The target is the bacterial ribonuclease VapC.

Target sequence: MDIFFDTTVLVAASEQSHPHHTQARRALLRVAAGQDKGFMSLHSSAEVYAALTRLPVQPRIHPVEAAHIVTDNILPYFEIVSLGKEDYLEALNTMRSGGWIGAKIYDALLLCCAARCAVERIYTFNLGDFRQLASAGLEEKICAP

Starting binder: QGHAFLFYTEDSVEPFRRRYEEISAITGDHEEVLRHMRRLLSGARNYVGDPKLVKRFEEAFAEMEAQ

Modelled complex:
Amino acid sequence: MDIFFDTTVLVAASEQSHPHHTQARRALLRVAAGQDKGFMSLHSSAEVYAALTRLPVQPRIHPVEAAHIVTDNILPYFEIVSLGKEDYLEALNTMRSGGWIGAKIYDALLLCCAARCAVERIYTFNLGDFRQLASAGLEEKICAP
Amino acid sequence: QGHAFLFYTEDSVEPFRRRYEEISAITGDHEEVLRHMRRLLSGARNYVGDPKLVKRFEEAFAEMEAQ
Repeated sequence: MDIFFDTTVLVAASEQSHPHHTQARRALLRVAAGQDKGFMSLHSSAEVYAALTRLPVQPRIHPVEAAHIVTDNILPYFEIVSLGKEDYLEALNTMRSGGWIGAKIYDALLLCCAARCAVERIYTFNLGDFRQLASAGLEEKICAP
Repeated sequence: QGHAFLFYTEDSVEPFRRRYEEISAITGDHEEVLRHMRRLLSGARNYVGDPKLVKRFEEAFAEMEAQ
């Protein structure tokens, strides 16, 4: 199956103590095994690093380890999709039309990216925000893994 | 055959030893390094199915503790 992964699923798959780890890890392993074709925004690689190094776990995930998670466990297995100027313009238009604020802009950007991928599913744990931001045709693809 | 989530394509502790060296190079407190390595060892115990490989991870960690 062709599947777009948002940042939340990639983070959950990467930290054993995460509440959604088991489901997210299973989805990541299917991509790594070639059973599903995974898509991700290149921007998510930076977001995953930032989130992993700030997770409230003891000890914190070391920067060396967070970088290896992204470069060794994620990036080699995914079809990488870059964000362009047009994605930002569309995301900003969505945000101002809905009156949305803050970090929701990043969800809007990932949805613009996912919309260009012709994927069958969009995996996220941020279901409410993604469904709120998505067009009707995209909304039905949004689920947790 | 896919990679296990914990970075090996073969029966080897070498990625685990390499992480110790990399973390040690930028982390001056050896007890802090060992805390990170113990966390990685815990992950190996949970995800590696081969008990002989897990034992090799445990032996490598014991060597790190002895430093």

All structures here are computer models, so every effect on binding is a prediction rather than a measurement.

## Candidate 1

What happens if the binder's glycine 2 goes to asparagine, isoleucine 23 to valine and leucine 40 to alanine? Gly2 has no steady contact, Ile23 rests against the target's His62 and Val64, and Leu40 against its Glu65.

Result: The candidate scores far below the starting design, with no reliable bound structure. Shrinking two hydrophobic side chains may leave gaps, though no single mutation can be blamed.

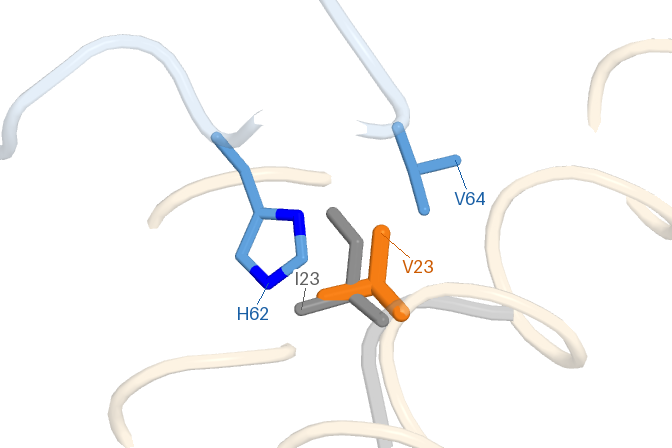
Isoleucine 23 to valine, with the old side chain in gray, the new one in orange and the target's His62 and Val64 in blue. Dashes in these pictures mark polar contacts in a single prediction; the text counts only contacts that most of the models share.

## Candidate 2

How about phenylalanine 5 to proline, isoleucine 23 to leucine, arginine 35 to glutamate and asparagine 46 to glutamine? On the target, Phe5's backbone hydrogen-bonds to Asn73, Ile23 meets His62 and Val64, Arg35 grazes Pro59, and Asn46 hydrogen-bonds to Gln16.

Result: Predicted binding is much worse, and the model cannot place the binder with confidence. Proline restricts the backbone and lacks an amide hydrogen, one possible cause among several.

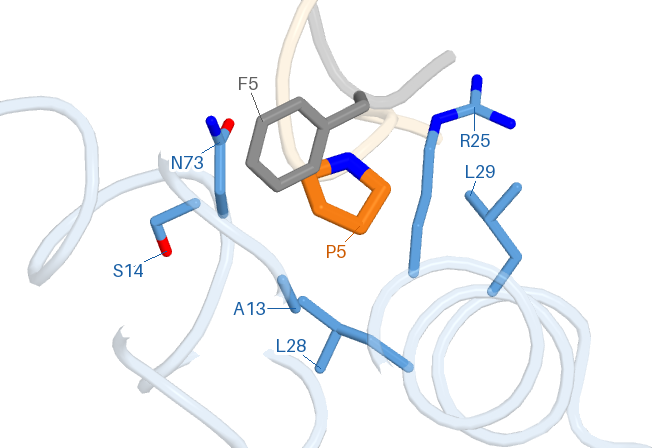
Phenylalanine 5 to proline, near the target's Arg25, Leu28, Leu29 and Asn73.

## Candidate 3

What if phenylalanine 5 goes to methionine, phenylalanine 7 to leucine and tyrosine 47 to serine? Phe5 bonds to the target's Asn73 through its backbone, and Phe7 brushes the same residue. Tyr47 lies against the target's Gln16, His21 and Arg25, hydrogen-bonding to His21.

Result: This one comes out behind in the prediction, its placement uncertain. Serine may be too short to reach the tyrosine's partners.

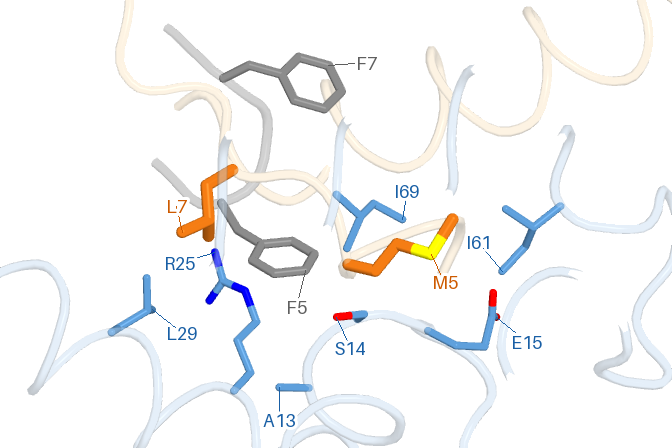
Phenylalanine 5 to methionine and phenylalanine 7 to leucine, overlaid on the earlier pose near the target's Arg25, Leu29 and Ile69.

## Candidate 4

What comes of glutamate 22 to alanine, arginine 39 to glutamine and asparagine 46 to histidine? Glu22 touches the target's Val64 and hydrogen-bonds to its His68. Arg39 forms a salt bridge with the target's Glu15 and leans on its Pro59, while Asn46 bonds to its Gln16.

Result: The mutations are expected to reduce affinity sharply, and no dependable pose emerges. Alanine cannot make the hydrogen bond, nor glutamine the salt bridge, so both losses may count.

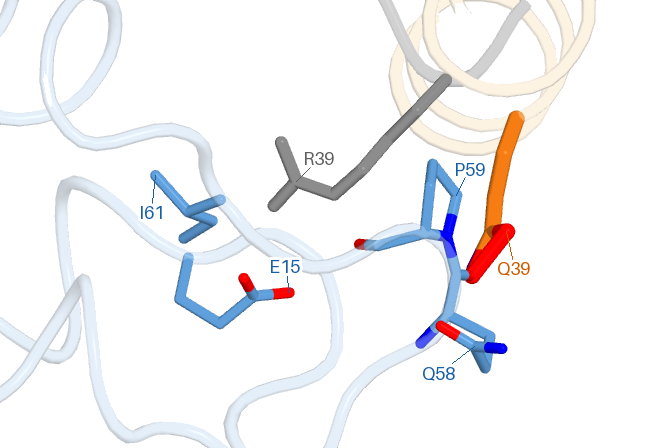
Arginine 39 to glutamine, beside the target's Glu15 and Pro59.

## Candidate 5

What does glutamate 22 to leucine do alone? The glutamate sits against the target's Val64 and His68, hydrogen-bonding to the histidine.

Result: It is predicted to bind worse, with no clear docking position. Leucine offers similar bulk but no carboxylate, which suggests that the acidic tip matters beside His68.

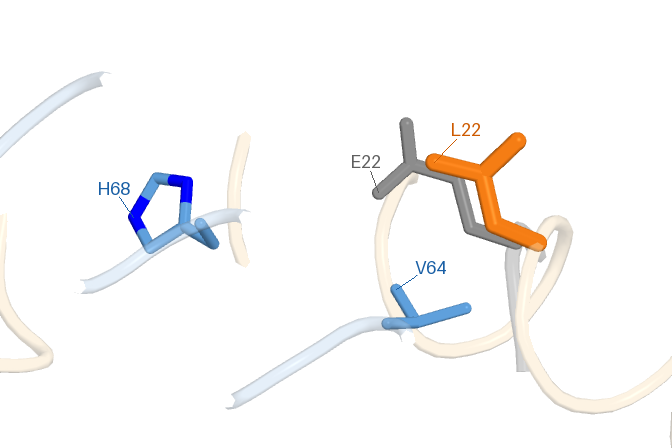
Glutamate 22 to leucine, beside the target's Val64 and His68.

## Candidate 6

And leucine 40 to lysine? The leucine lies against the target's Glu65.

Result: The candidate falls far behind in the prediction, without a trustworthy pose. Lysine might seem a natural partner for glutamate, but this spot may be too enclosed for a charge, or the binder's fold may need a hydrophobic residue here.

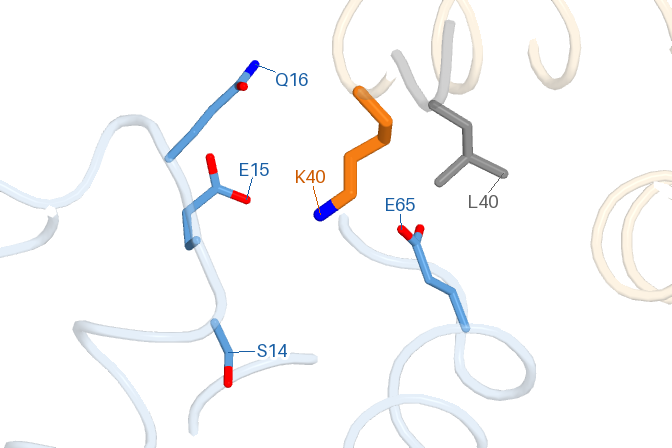
Leucine 40 to lysine, near the target's Glu15, Gln16 and Glu65.

## Candidate 7

What follows from phenylalanine 5 to aspartate, isoleucine 26 to valine, leucine 40 to methionine and tyrosine 47 to glycine? On the target, Phe5's backbone bonds to Asn73, Ile26 touches His62 and Val64, Leu40 meets Glu65, and Tyr47 covers Gln16, His21 and Arg25.

Result: It scores below the starting design, and its position is unresolved. Glycine removes a whole contact side chain and tends to weaken helices, a plausible contributor.

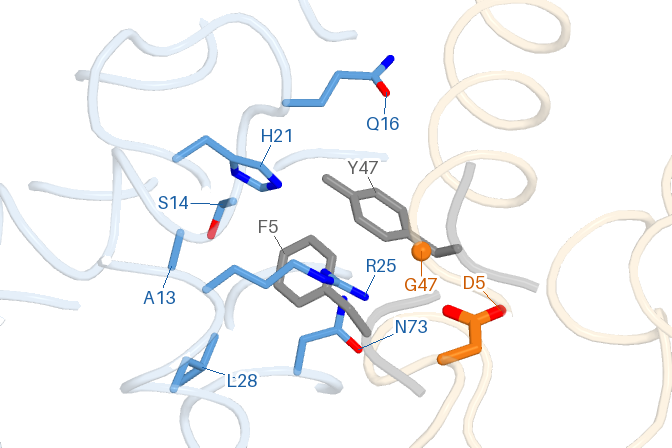
Phenylalanine 5 to aspartate and tyrosine 47 to glycine, near the target's Gln16, His21, Arg25 and Asn73.

## Candidate 8

What about alanine 4 to serine, leucine 40 to isoleucine and glutamate 59 to alanine? Only Leu40 has a steady target contact, with Glu65.

Result: Predicted binding is about level, so the starting design stays. Ile40 keeps the contact, Ser4 skims the target's Asn73, and Ala59 makes no lasting contact. Isoleucine probably fits because it preserves leucine's size and hydrophobicity.

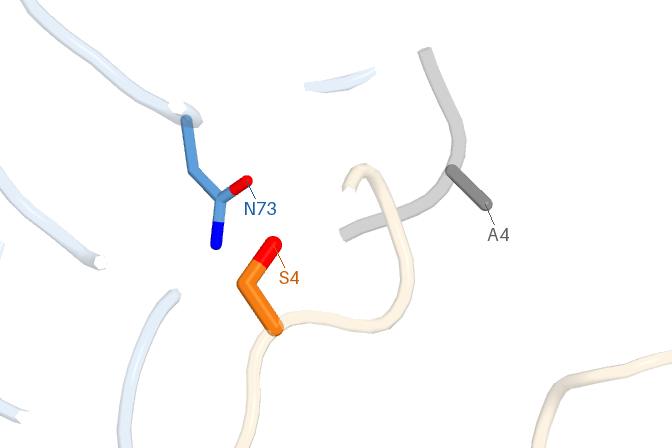
Alanine 4 to serine, with the old binder overlaid on the new pose beside the target's Asn73.

## Candidate 9

How does the binder take histidine 3 to threonine, threonine 27 to glutamate and tyrosine 47 to glutamate? On the target, His3 grazes Tyr77, Thr27 hydrogen-bonds to His62, and Tyr47 contacts Gln16, His21 and Arg25.

Result: The candidate scores far above the starting design and becomes the best design so far. Glu47 forms a salt bridge with the target's Arg25, and Glu27 keeps the bond to His62 while also pressing against it.

The binder's N-terminal loop shifts too. Thr3 hydrogen-bonds to the backbone of the target's Ala13 and Ser14, and Leu6 settles on the target's Leu28 and Leu29, with a backbone bond to Arg25. Ile26 loses the target's Val64. Charge pairing and a better seated loop likely help, but their shares cannot be separated.

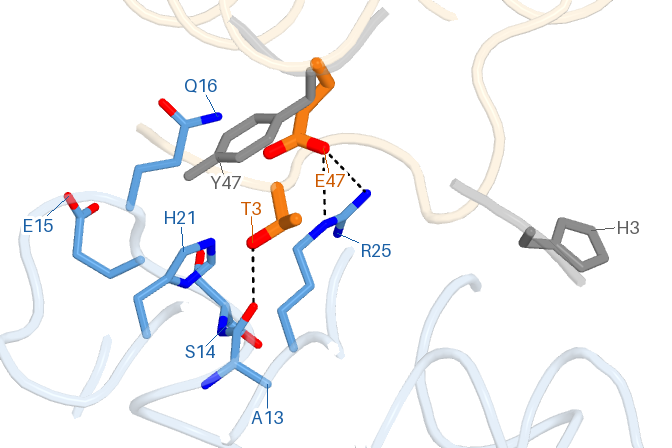
Histidine 3 to threonine and tyrosine 47 to glutamate, with the old binder overlaid on the new pose near the target's Ala13, Ser14, His21 and Arg25.

## Candidate 10

On this new background, what does histidine 36 to glutamine do? His36 nestles against the target's Pro59 and His62 and hydrogen-bonds to its Arg60 backbone.

Result: Modelled binding is far worse. Gln36 keeps the same partners, so local contacts do not explain the drop. Farther off, the binder's Phe5 replaces Leu6 against the target's Leu28, and Ala4 and Leu6 lose backbone bonds.

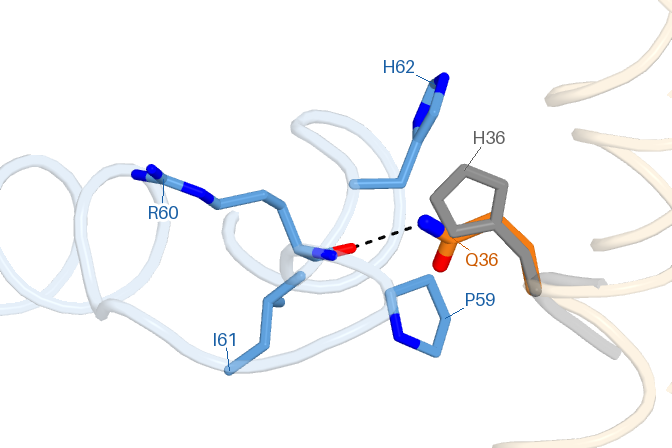
Histidine 36 to glutamine, beside the target's Pro59, Arg60 and His62.

## Candidate 11

What if alanine 4 goes to serine, glutamate 14 to lysine, proline 15 to lysine and leucine 40 to isoleucine? Ala4's backbone now bonds to the target's Asn73 and Leu40 touches its Glu65. The binder's Glu14 and Pro15 have no steady contacts.

Result: The set is expected to enhance affinity, and all four mutations carry forward. Ser4 keeps the backbone bond and adds a hydrogen bond to the target's Glu65, which Ile40 still touches. The binder's Leu6 gains a backbone bond to Asn73, and its Phe7 reaches the target's Tyr77.

The lysines make no steady contact, though replacing proline could stabilize the first helix. Ser4 and Ile40 brought no gain in candidate 8, so the lysines or the changed background may matter.

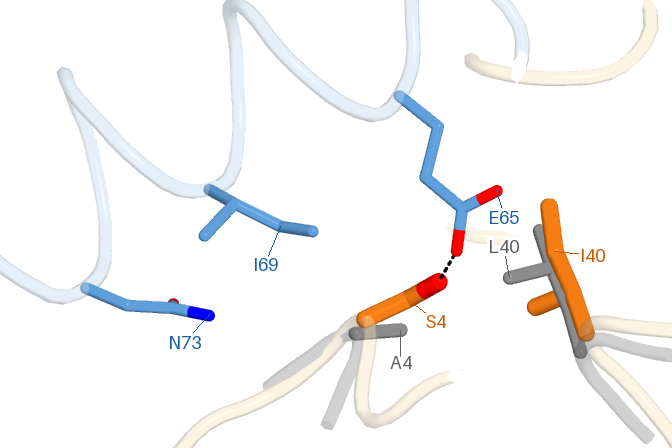
Alanine 4 to serine and leucine 40 to isoleucine, near the target's Glu65, Ile69 and Asn73.

## Candidate 12

What comes of phenylalanine 5 to tyrosine, tyrosine 8 to isoleucine, isoleucine 40 to tryptophan and asparagine 46 to leucine? Phe5's backbone bonds to the target's Arg25, which Tyr8 brushes. Ile40 meets the target's Glu65, and Asn46 bonds to its Gln16.

Result: It scores well below the best design so far. Tyr5 and Trp40 keep their partners, but Ile8 loses touch, Leu46 cannot hydrogen-bond to Gln16, and Ser4 lets go of Glu65. Lost polar contacts or crowding by tryptophan could be responsible.

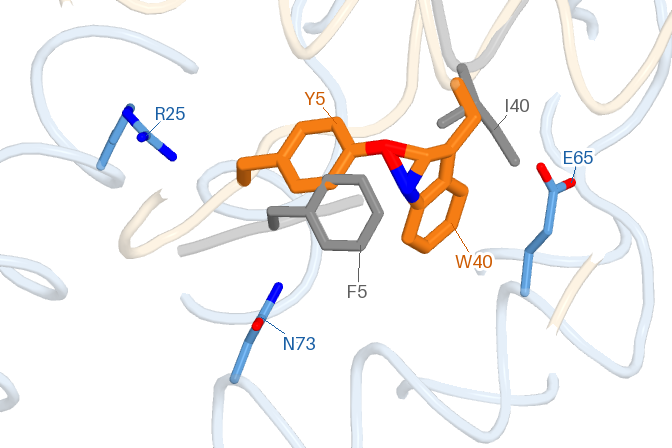
Phenylalanine 5 to tyrosine and isoleucine 40 to tryptophan, near the target's Arg25, Glu65 and Asn73.

## Candidate 13

What is the effect of threonine 9 to asparagine? This binder loop residue has no steady contact with the target.

Result: The mutation comes out ahead in the prediction and is kept. Asn9 has no steady contact either, but the N-terminus rearranges. Gln1 now engages the target's Ser17, and Gly2 takes over its backbone pairing with the target's Gln16. Thr3 leaves Arg25, and Ser4 loses its bond to Glu65. Asparagine tolerates backbone turns that threonine disfavors, so it may act through loop shape.

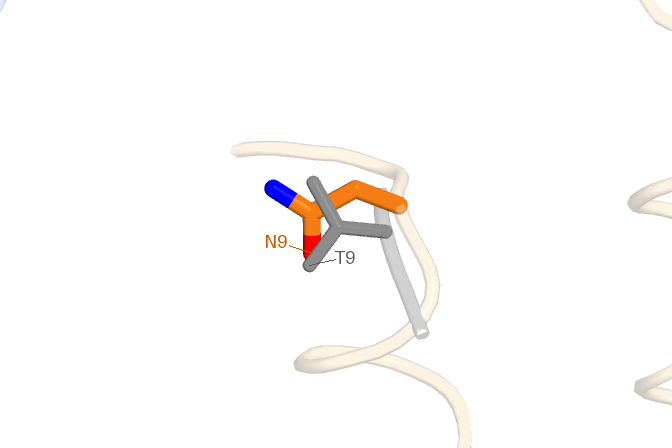
Threonine 9 to asparagine, with no target residue close enough to draw.

## Candidate 14

How about arginine 19 to isoleucine, glutamate 22 to glutamine, histidine 36 to glutamate and serine 42 to leucine? On the target, Arg19 forms a salt bridge with Asp72, Glu22 bonds to His68, His36 contacts Pro59, Arg60 and His62, and Ser42 grazes Gln16.

Result: Predicted binding falls steeply, and no convincing pose remains. Losing the salt bridge may add to the cost of altering positions 22 and 36, each already sensitive alone.

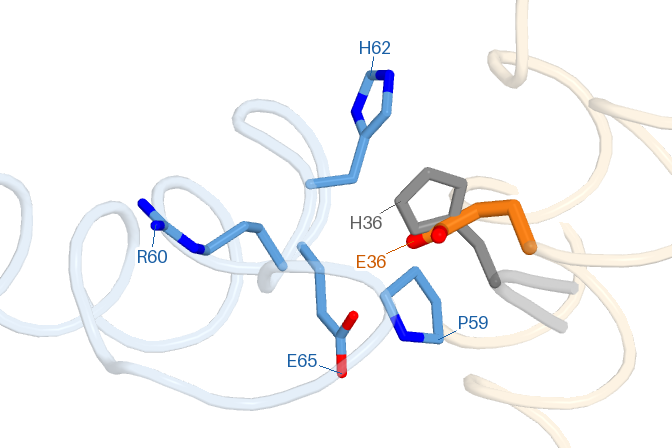
Histidine 36 to glutamate, overlaid on the earlier pose near the target's Pro59, Arg60, His62 and Glu65.

## Candidate 15

What does histidine 36 to glutamine do in the current design? His36 still rests on the target's Pro59 and His62, bonding to its Arg60 backbone.

Result: Again it is predicted to bind far worse. Gln36 keeps those contacts and even adds a bond to the His62 backbone, while the binder's Gln1 loses Ser17 and Gly2 loses its backbone pairing with Gln16. The histidine ring may supply a rigid fit that a flexible side chain cannot.

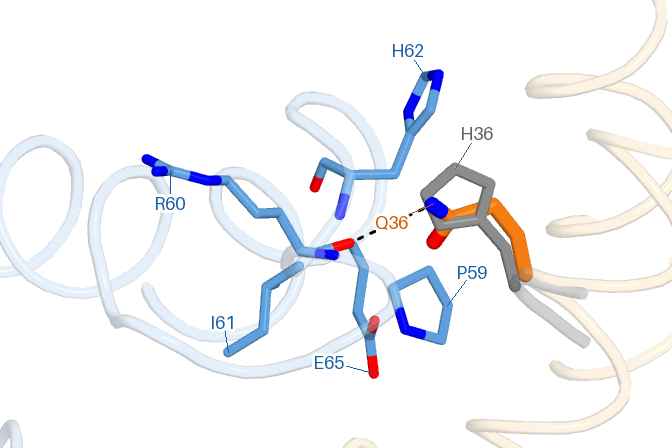
Histidine 36 to glutamine, near the target's Pro59, Arg60, His62 and Glu65.

## Candidate 16

What about glutamine 1 to tyrosine? Gln1 lies along the target's Gln16 and Ser17, hydrogen-bonding to the Ser17 backbone.

Result: The swap is expected to reduce affinity. Tyr1 makes backbone bonds to the target's Glu15 and Gln16, but Gly2 loses its pairing with Gln16, and Thr3 loses Ile61 and its bond to Glu65. The ring seems to pull the loop into a less favorable arrangement.

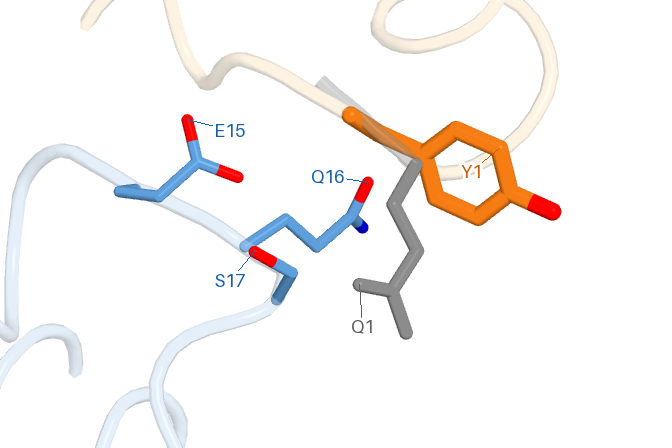
Glutamine 1 to tyrosine, beside the target's Glu15, Gln16 and Ser17.

## Candidate 17

What happens with threonine 3 to histidine, valine 33 to alanine and isoleucine 40 to methionine? Thr3 now tucks against the target's Ile61, Glu65 and Ile69, hydrogen-bonding to Glu65. Ile40 also touches Glu65, and Val33 has no steady target contact.

Result: The candidate scores far below the best design so far. His3 turns toward the target's Gln16, His21 and Arg25, while Gln1 loses Ser17 and Gly2 loses its backbone pairing. Met40 keeps its contact, and Ala33 gains none. Histidine may be too large for threonine's niche, though the other mutations could contribute.

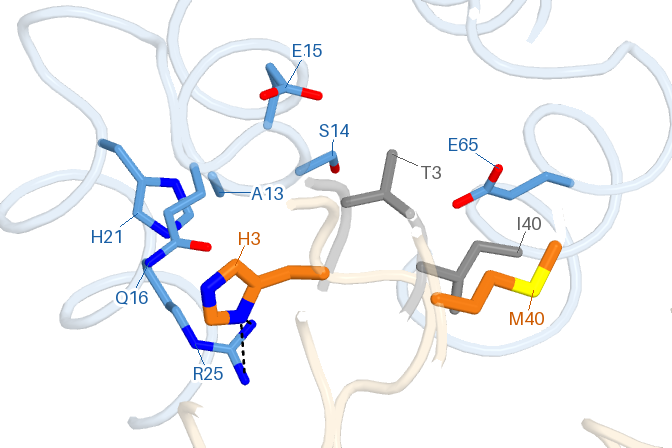
Threonine 3 to histidine and isoleucine 40 to methionine, near the target's Gln16, His21, Arg25 and Glu65.

## What VapC wants from a binder

The best design overall is candidate 13, which includes the mutations of candidates 9 and 11. It has a confidently modelled interface and is predicted to bind far better than the start.

Final binder: QGTSFLFYNEDSVKKFRRRYEEISAIEGDHEEVLRHMRRILSGARNEVGDPKLVKRFEEAFAEMEAQ

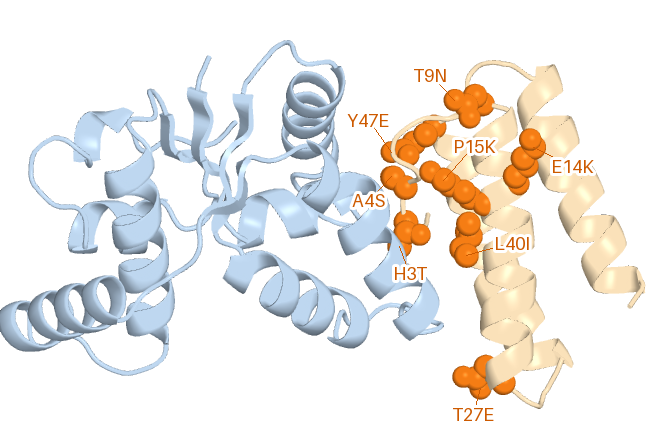
The final complex, with the target in pale blue, the binder in pale orange and side chains that differ from the start as orange spheres.

The predictions favor an N-terminal loop that lies closely along the target. That means polar Gln1 at the target's Ser17, small Thr3 between its Ile61, Glu65 and Ile69, and hydrophobic Leu6 on its Leu28, Leu29 and Ala32. Backbone bonds from Gly2 and Ser4 fasten the loop, and Asn9 appears to shape it.

On the binder's helices, the favored design pairs Arg19 with the target's Asp72, Arg39 with its Glu15 and Glu47 with its Arg25. Acidic Glu22 and Glu27 meet the target's His68 and His62, and Asn46 bonds to its Gln16. Hydrophobic Ile23 and Ile26 cover the patch around the target's His62, and position 40 suits leucine or isoleucine. Many of these preferences rest on grouped mutations and remain tentative.

The clearest warnings come from single mutations: the predictions disfavor glutamine in place of His36, lysine at 40, leucine at 22 and tyrosine at 1.